Editing a minibinder against a nitrogen regulatory protein

The target was a nitrogen regulatory protein from Chitinibacteraceae.

Target sequence: MVTHPMNIAELIKPETILLDLNVSTRNRLFEEIARKLEQQYGLNRDQIVKSLIAREELGSTALGLGMALPHARLKGLTEAKAVYVRTTLALPFDAPDGKPVSHVLALLVPERATEAHLQLLASVAQLFSDQDFRQRLRSCATPDAVYQLFQTSAQA

Starting binder sequence: NETAEEILALIYILHKEAVELGKEGGKESIELVEEMAKFVKKLMKKNKDIDDFMVRIEFVDLLEDIDEVKKELQ

Here is the predicted structure of the unmutated complex.
């Protein structure tokens, strides 16, 4: 049985939080996300980049308000993985509000996850739609601060 | 004239049905998966004006999953 967290707080780890990442394009962002996931979990970097790019090309995963939720199914994955990134410069992401993105939560999910996929994406979208949460997230100075923010905010 | 909530509920059901068709296999399942893809595309077009992030994302995710099931059945 593949287990899928119902709550983003269970997936966020300080080790996969990247603050003030200096990248200039969406594809370079995906390369850095994939590199981090390879470092932490031994996942295939090229497979991750290819999957994230392929999904994004079907339609932007930007929420608006400077936020994006890039995600993809990854063959061989047994549980969902997340990487939070804050970039130094906002990136073009084809957002529906026309605004560039500087806050990214990347999600890699198992190939056949249906319930966890929907619930996880919905919980993150709800959280990112909260103005107080966005302001607090912008102010976090360390990965531990981001981690704690997700722990306390995603409970409701 | 569906709401975002009603559409998301239907998408969830269709996701689960696509997974089950992939497990069952056979010529009948291939035909049903192809019809499901056509139905989802029509539903997307009918509801293109709904301004909801989850609806936008989940239609694309569902079509991607259906296509993957179709490939596996072939």
């Amino acid at each position: 049985m593949v287990t899928h967290p119902m709550n983003i707080a269970e997936l966020i780890k300080p080790e996969t939080i990247l603050l003030d990442l200096n990248v200039s394009t969406r594809n370079r962002l995906f390369e850095e996300i994939a590199r981090k996931l390879e470092q932490q979990y031994g996942l295939n970097r090229d497979q991750i980049v290819k999957s994230l790019i392929a999904r994004e090309e079907l339609g932007s995963t930007a929420l608006g308000l400077g936020m994006a939720l890039p995600h993809a199914r990854l063959k061989g994955l047994t549980e969902a993985k997340a990487v939070y990134v804050r970039t130094t410069l906002a990136l073009p992401f084809d957002a529906p509000d026309g605004k560039p993105v500087s806050h990214v939560l990347a999600l890699l999910v198992p190939e056949r996850a249906t319930e966890a996929h929907l619930q996880l994406l919905a919980s993150v979208a709800q959280l990112f739609s909260d103005q107080d949460f966005r302001q607090r997230l912008r102010s976090c100075a360390t990965p531990d601060a981001v981690y704690q923010l997700f722990q306390t905010s995603a409970q409701a | 004239n569906e709401t975002a909530e009603e559409i998301l509920a239907l998408i969830y059901i269709l996701h689960k049905e696509a997974v089950e068709l992939g497990k069952e296999g056979g010529k009948e399942s291939i035909e049903l998966v192809e019809e499901m893809a056509k139905f989802v595309k029509k539903l997307m077009k009918k509801n293109k004006d709904i301004d909801d992030f989850m609806v936008r994302i989940e239609f694309v995710d569902l079509l991607e999953d259906i296509d993957e099931v179709k490939k596996e059945l072939q």

All structures and binding outcomes here are model predictions, and experiments might show something different.

The first design made the edit R56L in the binder's third helix, where Arg56 hydrogen-bonded to the backbone of the target's Ser60 and Ala62 and rested against Pro96. It was a far poorer predicted binder than the starting sequence, which remained the baseline. The model could not place it reliably on the target. A leucine side chain cannot donate hydrogen bonds, so the edit probably removed an anchor to that target loop.

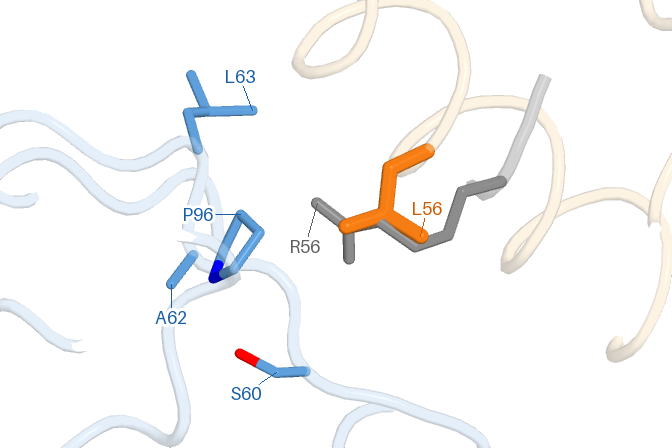
R56L near the target's Ser60, Ala62 and Pro96, with the old side chain in gray, the new one in orange and target residues in blue. These views use one predicted model apiece and draw its polar contacts as dashes; a bond that most other predictions lack is treated as absent in the text.

The next design combined M44K and E58L. The binder's Met44, in the second helix, had no lasting contact with the target, while Glu58, in the third, lay against the target's Leu118. The result was a better predicted binder, and both edits entered the baseline. Lys44 stayed out of the interface and Leu58 kept the Leu118 contact. The binder's Ile57 gained a backbone hydrogen bond to the target's Arg55, and its Asp61 settled against His71. Leucine plausibly suits a greasy neighbor better than glutamate does, though neither edit was tested alone.

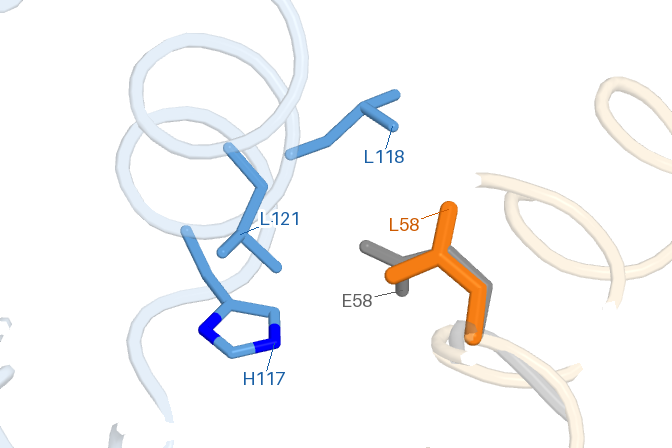
E58L beside the target's His117, Leu118 and Leu121.

D61N altered a third-helix aspartate that formed a salt bridge with the target's Arg55 and hydrogen bonds with His71 and His117. This design was a much poorer predicted binder than the baseline. Asn61 hydrogen-bonded to Arg55 and His71, but the salt bridge and the His117 bond were gone, as were the binder's Ile57 bond to Arg55 and Glu72 bridge to Arg112. Since asparagine is nearly the same size as aspartate, the negative charge was likely what mattered.

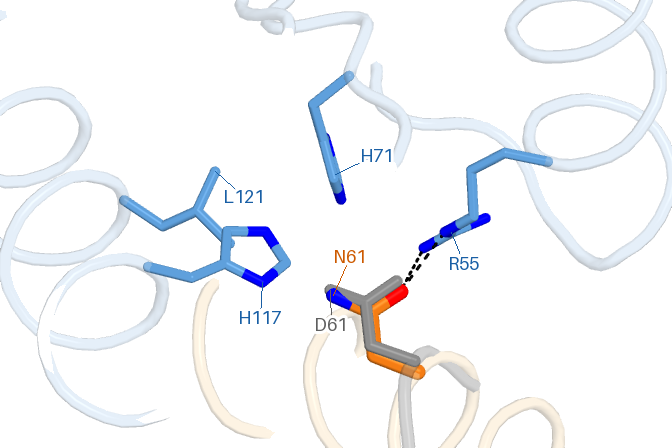
D61N among the target's Arg55, His71 and His117.

R56Y put an aromatic ring in place of the arginine that bonded to the target backbone at Ser60 and Ala62. It gave a poorer predicted binder. Tyr56 found no consistent partner, and the binder sat differently. Its first helix gained contacts with the target's Glu115 and Gln119, while its Phe53 left Leu69 and Ala125 and its Asp61 lost the His117 bond. Tyrosine's single hydroxyl apparently could not stand in for arginine's several hydrogen-bond donors.

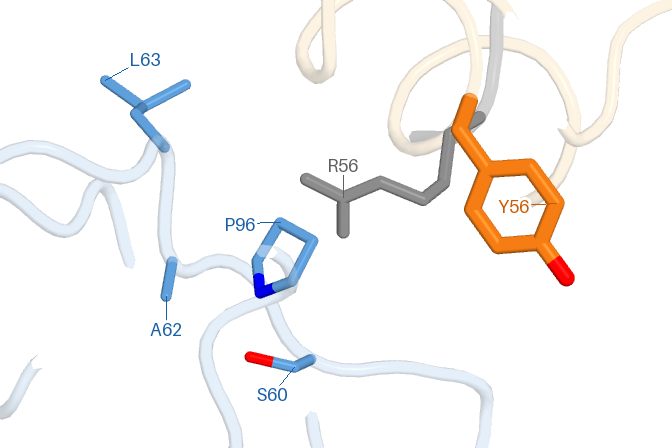
R56Y near the target's Ser60, Ala62, Leu63 and Pro96.

L58R and E72L were made together in the third helix. The binder's Leu58 touched the target's Leu118, and Glu72 formed a salt bridge with Arg112 while lying near the like-charged Glu111. The pair made a poorer predicted binder. Arg58 still reached Leu118, but Leu72 engaged nothing, and the binder lost its Tyr12 contact with Leu118 and its hydrogen bonds from Ile57 to Arg55 and Asp61 to His117. A charge beside a hydrophobic patch, the missing bridge, or both could have been responsible.

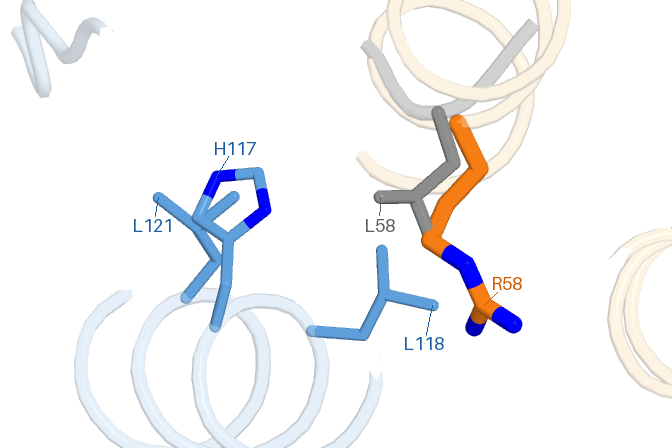
L58R beside the target's His117, Leu118 and Leu121.

E72K reversed the charge of the binder glutamate near the target's Glu111 and Arg112. Compared with the baseline, it was a poorer predicted binder. Lys72 formed no stable pairing, even with Glu111, and the binder's Tyr12 came away from the target's Glu115. Losing the Arg112 bridge with nothing in its place may have contributed, but these contacts did not establish the cause.

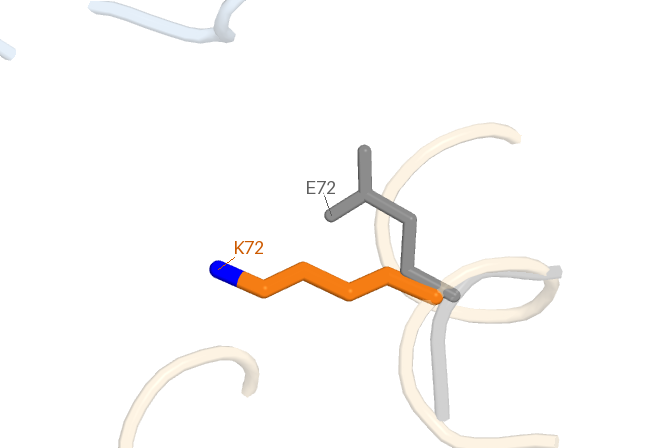
E72K with the old binder laid onto the new pose, and no target residue close enough to be drawn.

Another design paired R56Y with I57W. The binder's Arg56 held the target loop at Ser60 and Ala62, and Ile57 lay against Thr61 and made a backbone hydrogen bond to Arg55. A far poorer predicted binder resulted, with no trustworthy binding position. The drop exceeded that for R56Y alone, suggesting that bulky tryptophan added a problem, perhaps by crowding the loop.

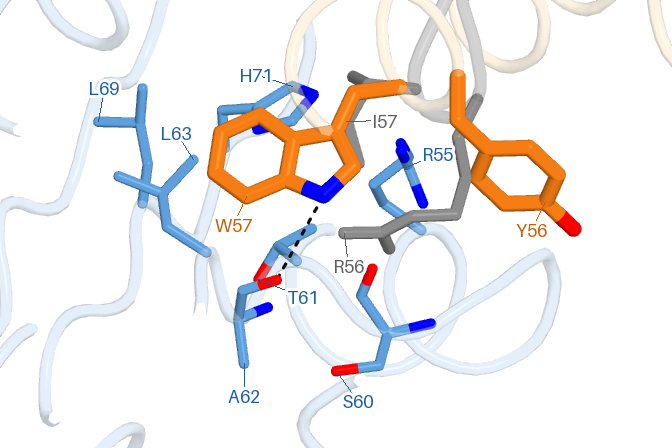
I57W and R56Y near the target's Arg55, Ser60, Thr61 and Ala62.

F53R replaced a third-helix phenylalanine nestled against the target's Leu63, Leu69 and Ala125. This was a poorer predicted binder. Arg53 touched Leu63 and hydrogen-bonded to its backbone, but no longer reached the other two. The binder moved, rearranging its first-helix contacts and losing the bond from Asp61 to the target's His117. One new hydrogen bond seemed inadequate payment for removing a ring from a nonpolar patch.

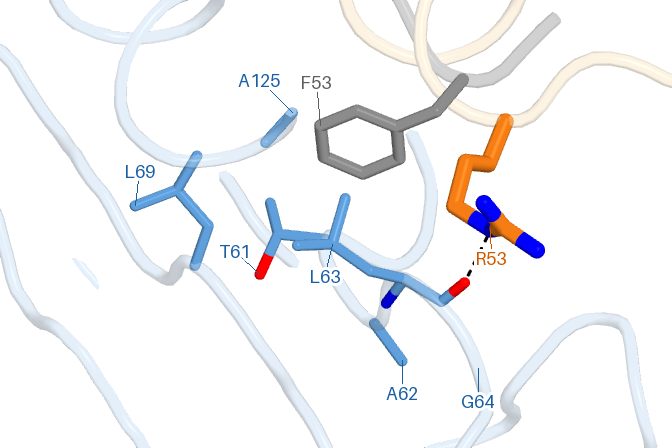
F53R near the target's Leu63, Leu69 and Ala125.

H15N changed the binder's first helix, where His15 hydrogen-bonded to the target's Arg73 and touched Thr114. The design was about as good a predicted binder as the baseline, which was retained. Asn15 gave up both contacts and leaned on the target's Leu118 instead. Either the histidine contacts were worth little, or the new one offset their loss.

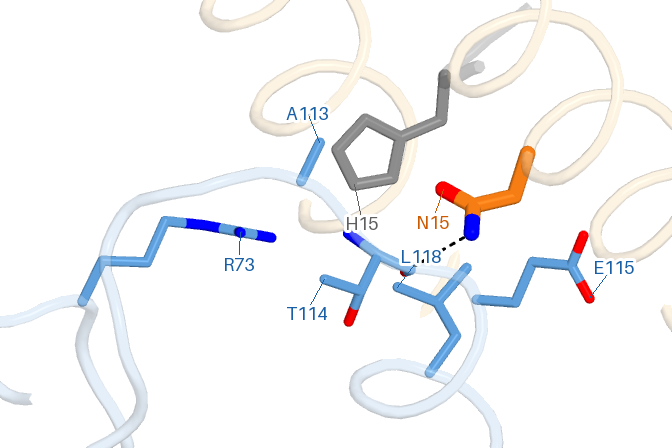
H15N near the target's Arg73, Thr114 and Leu118.

M54W came with E68T, both in the third helix. The binder's Met54 lay on the target's Leu121 and Ala122, and Glu68 was close to the like-charged Glu111. Together they produced a much poorer predicted binder. Trp54 spread over Leu63, Leu69, Leu121 and Ala125, while the binder's Phe53 lost Leu69 and Ala125. Thr68 had no partner, and the binder's Glu72 lost its bridge to Arg112. Tryptophan may have competed with Phe53 for the same space, although E68T could share the blame.

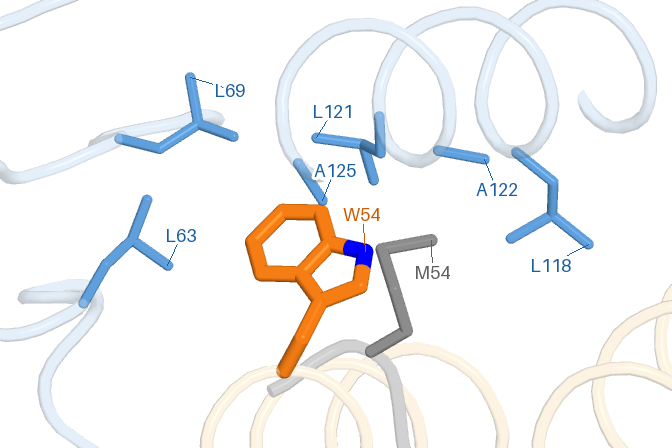
M54W among the target's Leu63, Leu69, Leu121 and Ala125.

G22W and M54E changed a first-helix glycine that only grazed the target's Arg112 and the methionine that covered Leu121 and Ala122. This design was a far poorer predicted binder. Trp22 met Arg112, while Glu54 left Leu121, kept Ala122 and hydrogen-bonded to Gln126. The binder changed position, and its Phe53 traded the target's Leu69 for Ser129. A carboxylate probably suited this nonpolar surface badly, but its effect could not be separated from that of the added ring.

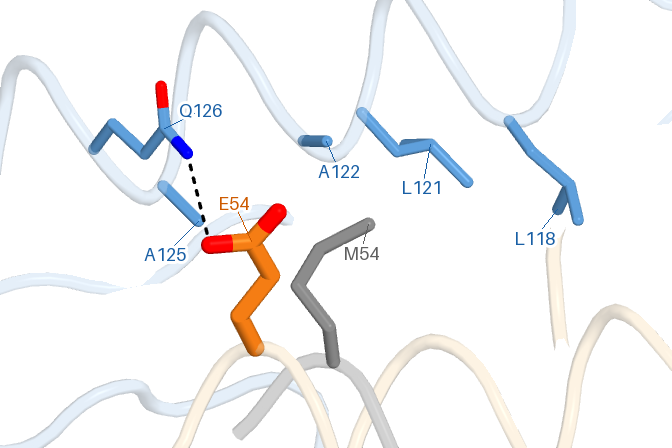
M54E near the target's Leu121, Ala122 and Gln126.

E72R again changed the binder glutamate that bridged to the target's Arg112 near Glu111. It was a comparable predicted binder to the baseline and was not carried forward. Arg72 lay against Arg112 despite their like charges. The binder's Val19 and Leu58 picked up the target's Ala113 and Leu121, while Tyr12, His15 and Phe53 each lost a contact. The salt bridge therefore appeared dispensable. Arginines can stack their flat ends together, which might explain why arginine fared better than lysine.

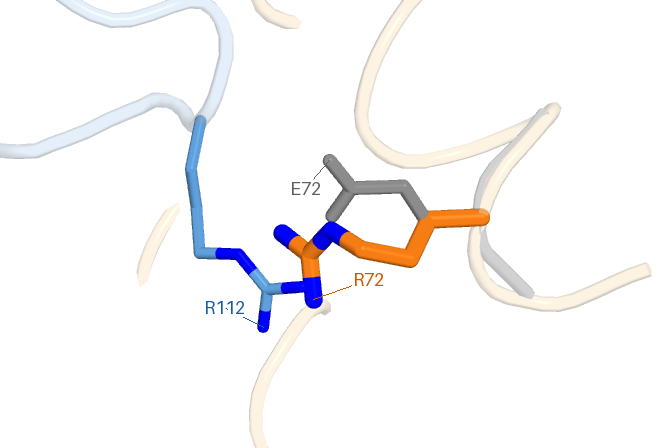
E72R beside the target's Arg112, with the old binder laid onto the new pose.

H15P put proline in place of the binder histidine that contacted the target's Arg73 and Thr114. The outcome was a far poorer predicted binder, for which no dependable docking emerged. Asparagine had been tolerated here, so the likely cause lay in the backbone: proline lacks the amide hydrogen needed within a helix and tends to kink it.

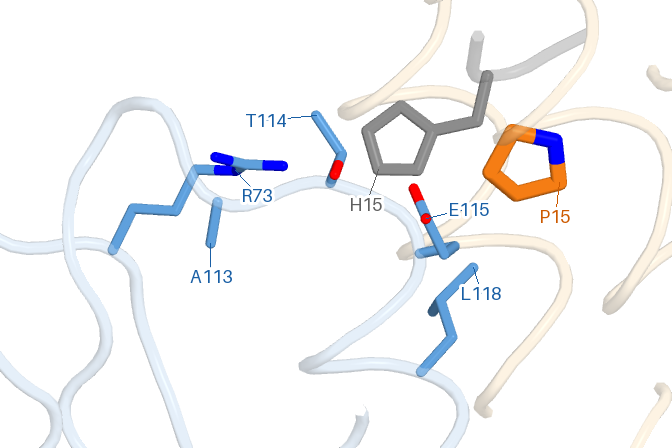
H15P near the target's Arg73, Thr114 and Leu118.

D65V replaced a third-helix aspartate that rested against the target's Arg73 and formed a salt bridge with it. The design was neither a better nor a poorer predicted binder to any clear degree, and the baseline stood. Val65 still touched Arg73, and the binder's Glu64 took over the salt bridge. That neighboring acid probably cushioned the loss.

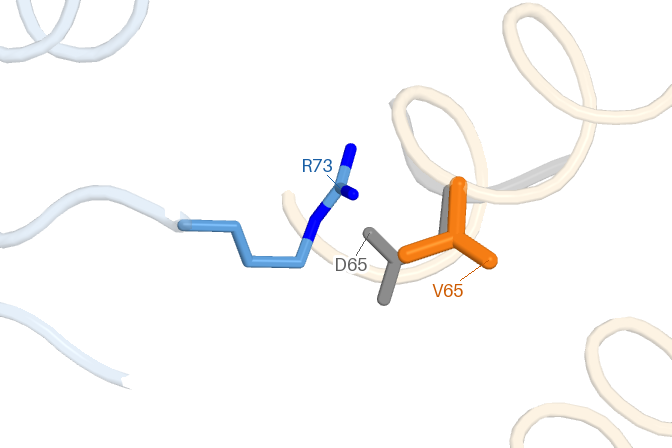
D65V beside the target's Arg73.

V19F enlarged a first-helix valine that only brushed the target's Arg112 and Thr114. It was a better predicted binder and became the baseline. Phe19 lay against the target's Arg73 and Arg112, and the binder's Asp61 gained closer contact with His117. The ring likely filled space that valine could not reach, and aromatic faces pair well with arginine side chains.

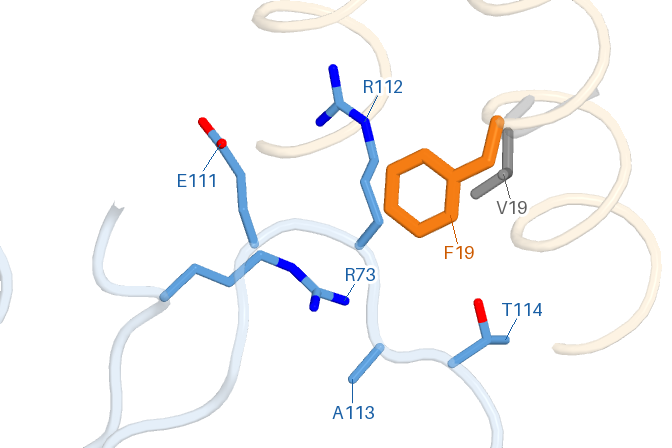
V19F near the target's Arg73, Arg112 and Thr114.

H15Q followed, at a binder histidine that in this baseline touched only the target's Thr114. This edit yielded a better predicted binder and was carried forward. Gln15 kept Thr114 and added a hydrogen bond to the target's His117. The binder's Phe19 also reached Thr114, although its Arg56 left Pro96. Glutamine is longer than asparagine, which may have let its amide make a bond that Asn15 had not made in the earlier baseline.

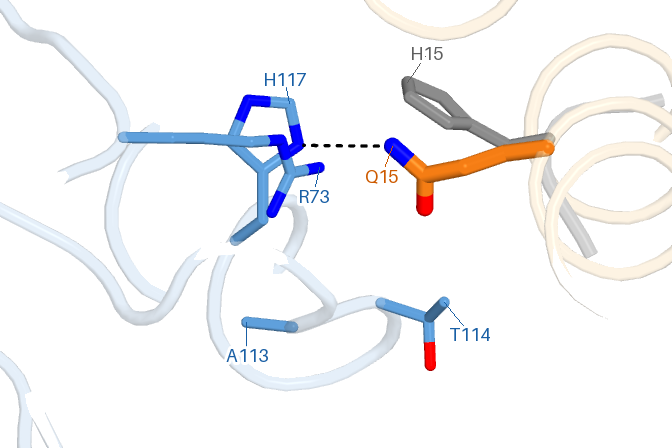
H15Q near the target's Arg73, Thr114 and His117.

R56F and D61A were combined next. The binder's Arg56 bonded to the target backbone at Ser60 and Ala62, and its Asp61 engaged Arg55, His71 and His117. The design was a far poorer predicted binder, and its placement on the target was uncertain. Neither new side chain can make those polar interactions, so the loss was consistent with the earlier single edits at both positions.

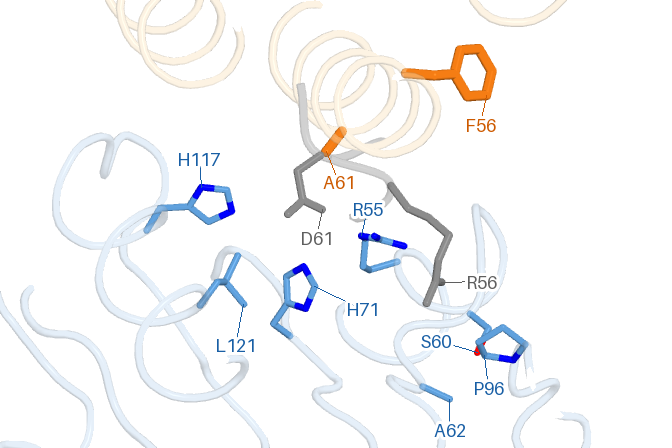
D61A and R56F near the target's Arg55, Ser60, Ala62, His71 and His117, with the variant laid onto the earlier design's pose.

M54I was paired with R56Y. The binder's Met54 now covered the target's Leu121, Ala122 and Ala125, while Arg56 still held the Ser60 and Ala62 backbone. This combination was a much poorer predicted binder, with no reliable complex. Losing the arginine probably contributed. Branched isoleucine might also fit less well than flexible methionine, but it was never tested alone.

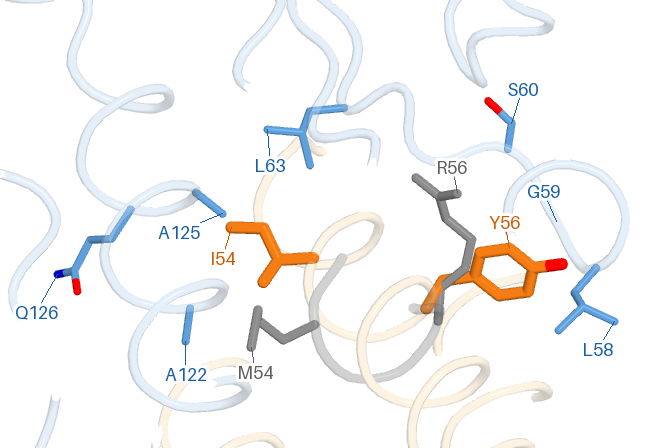
M54I and R56Y near the target's Ser60, Leu63, Ala122 and Ala125.

Y12F also came with R56Y, removing the hydroxyl from a first-helix tyrosine that lay against the target's Thr114, Glu115 and Leu118, along with the arginine that bonded to Ser60 and Ala62. The result was a far poorer predicted binder that the model could not dock with confidence. Because R56Y had been costly by itself in an earlier baseline, this did not show that the Tyr12 hydroxyl was needed.

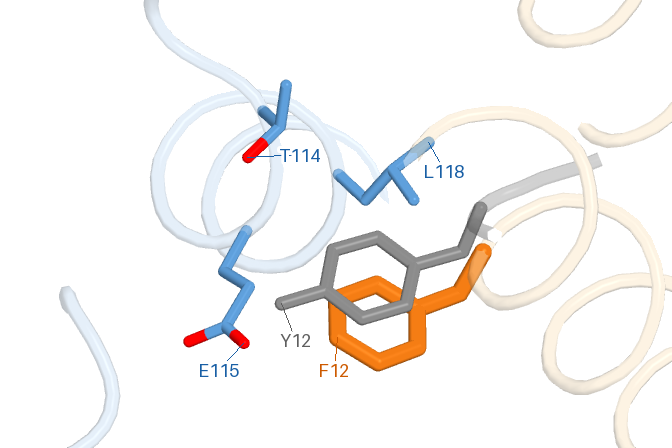
Y12F near the target's Thr114, Glu115 and Leu118.

The best design overall carried H15Q, V19F, M44K and E58L. It was a far better predicted binder than the starting sequence, and its interface was modelled with confidence.

Final binder sequence: NETAEEILALIYILQKEAFELGKEGGKESIELVEEMAKFVKKLKKKNKDIDDFMVRILFVDLLEDIDEVKKELQ

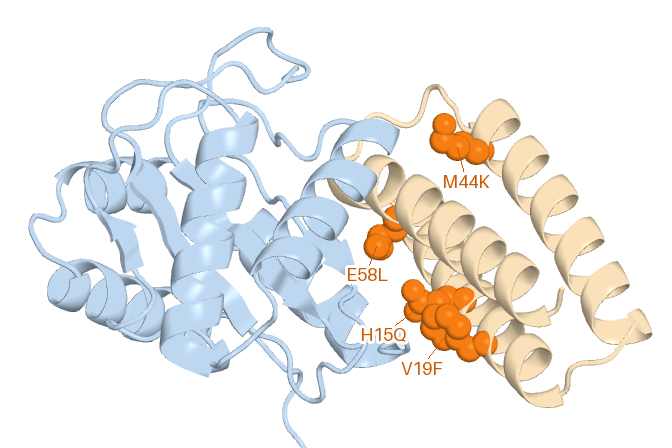
The whole final complex, with the target in pale blue, the binder in pale orange and the side chains that differ from the start as orange spheres.

For this target, the predictions favored two charged anchors on the binder's third helix: Arg56, donating hydrogen bonds to the target backbone at Ser60 and Ala62, and Asp61, pairing with Arg55, His71 and His117. Beside them, they favored hydrophobic side chains, with Phe53 against the target's Leu63, Leu69 and Ala125 and Met54 over Leu121 and Ala122. Support for the binder's Met54, Ile57 and Leu58 came only from combined edits, so it was less certain.

On the binder's first helix, the predictions favored an aromatic ring at position 19 against the target's Arg73 and Arg112, and glutamine at 15 reaching His117, alongside the existing Tyr12 on Leu118. Binder positions 65 and 72 were more forgiving, though lysine at 72 was disfavored. The predictions argued against replacing either anchor, putting charge into the hydrophobic patch or placing proline within the first helix, and more tentatively against tryptophan at binder position 54 or 57.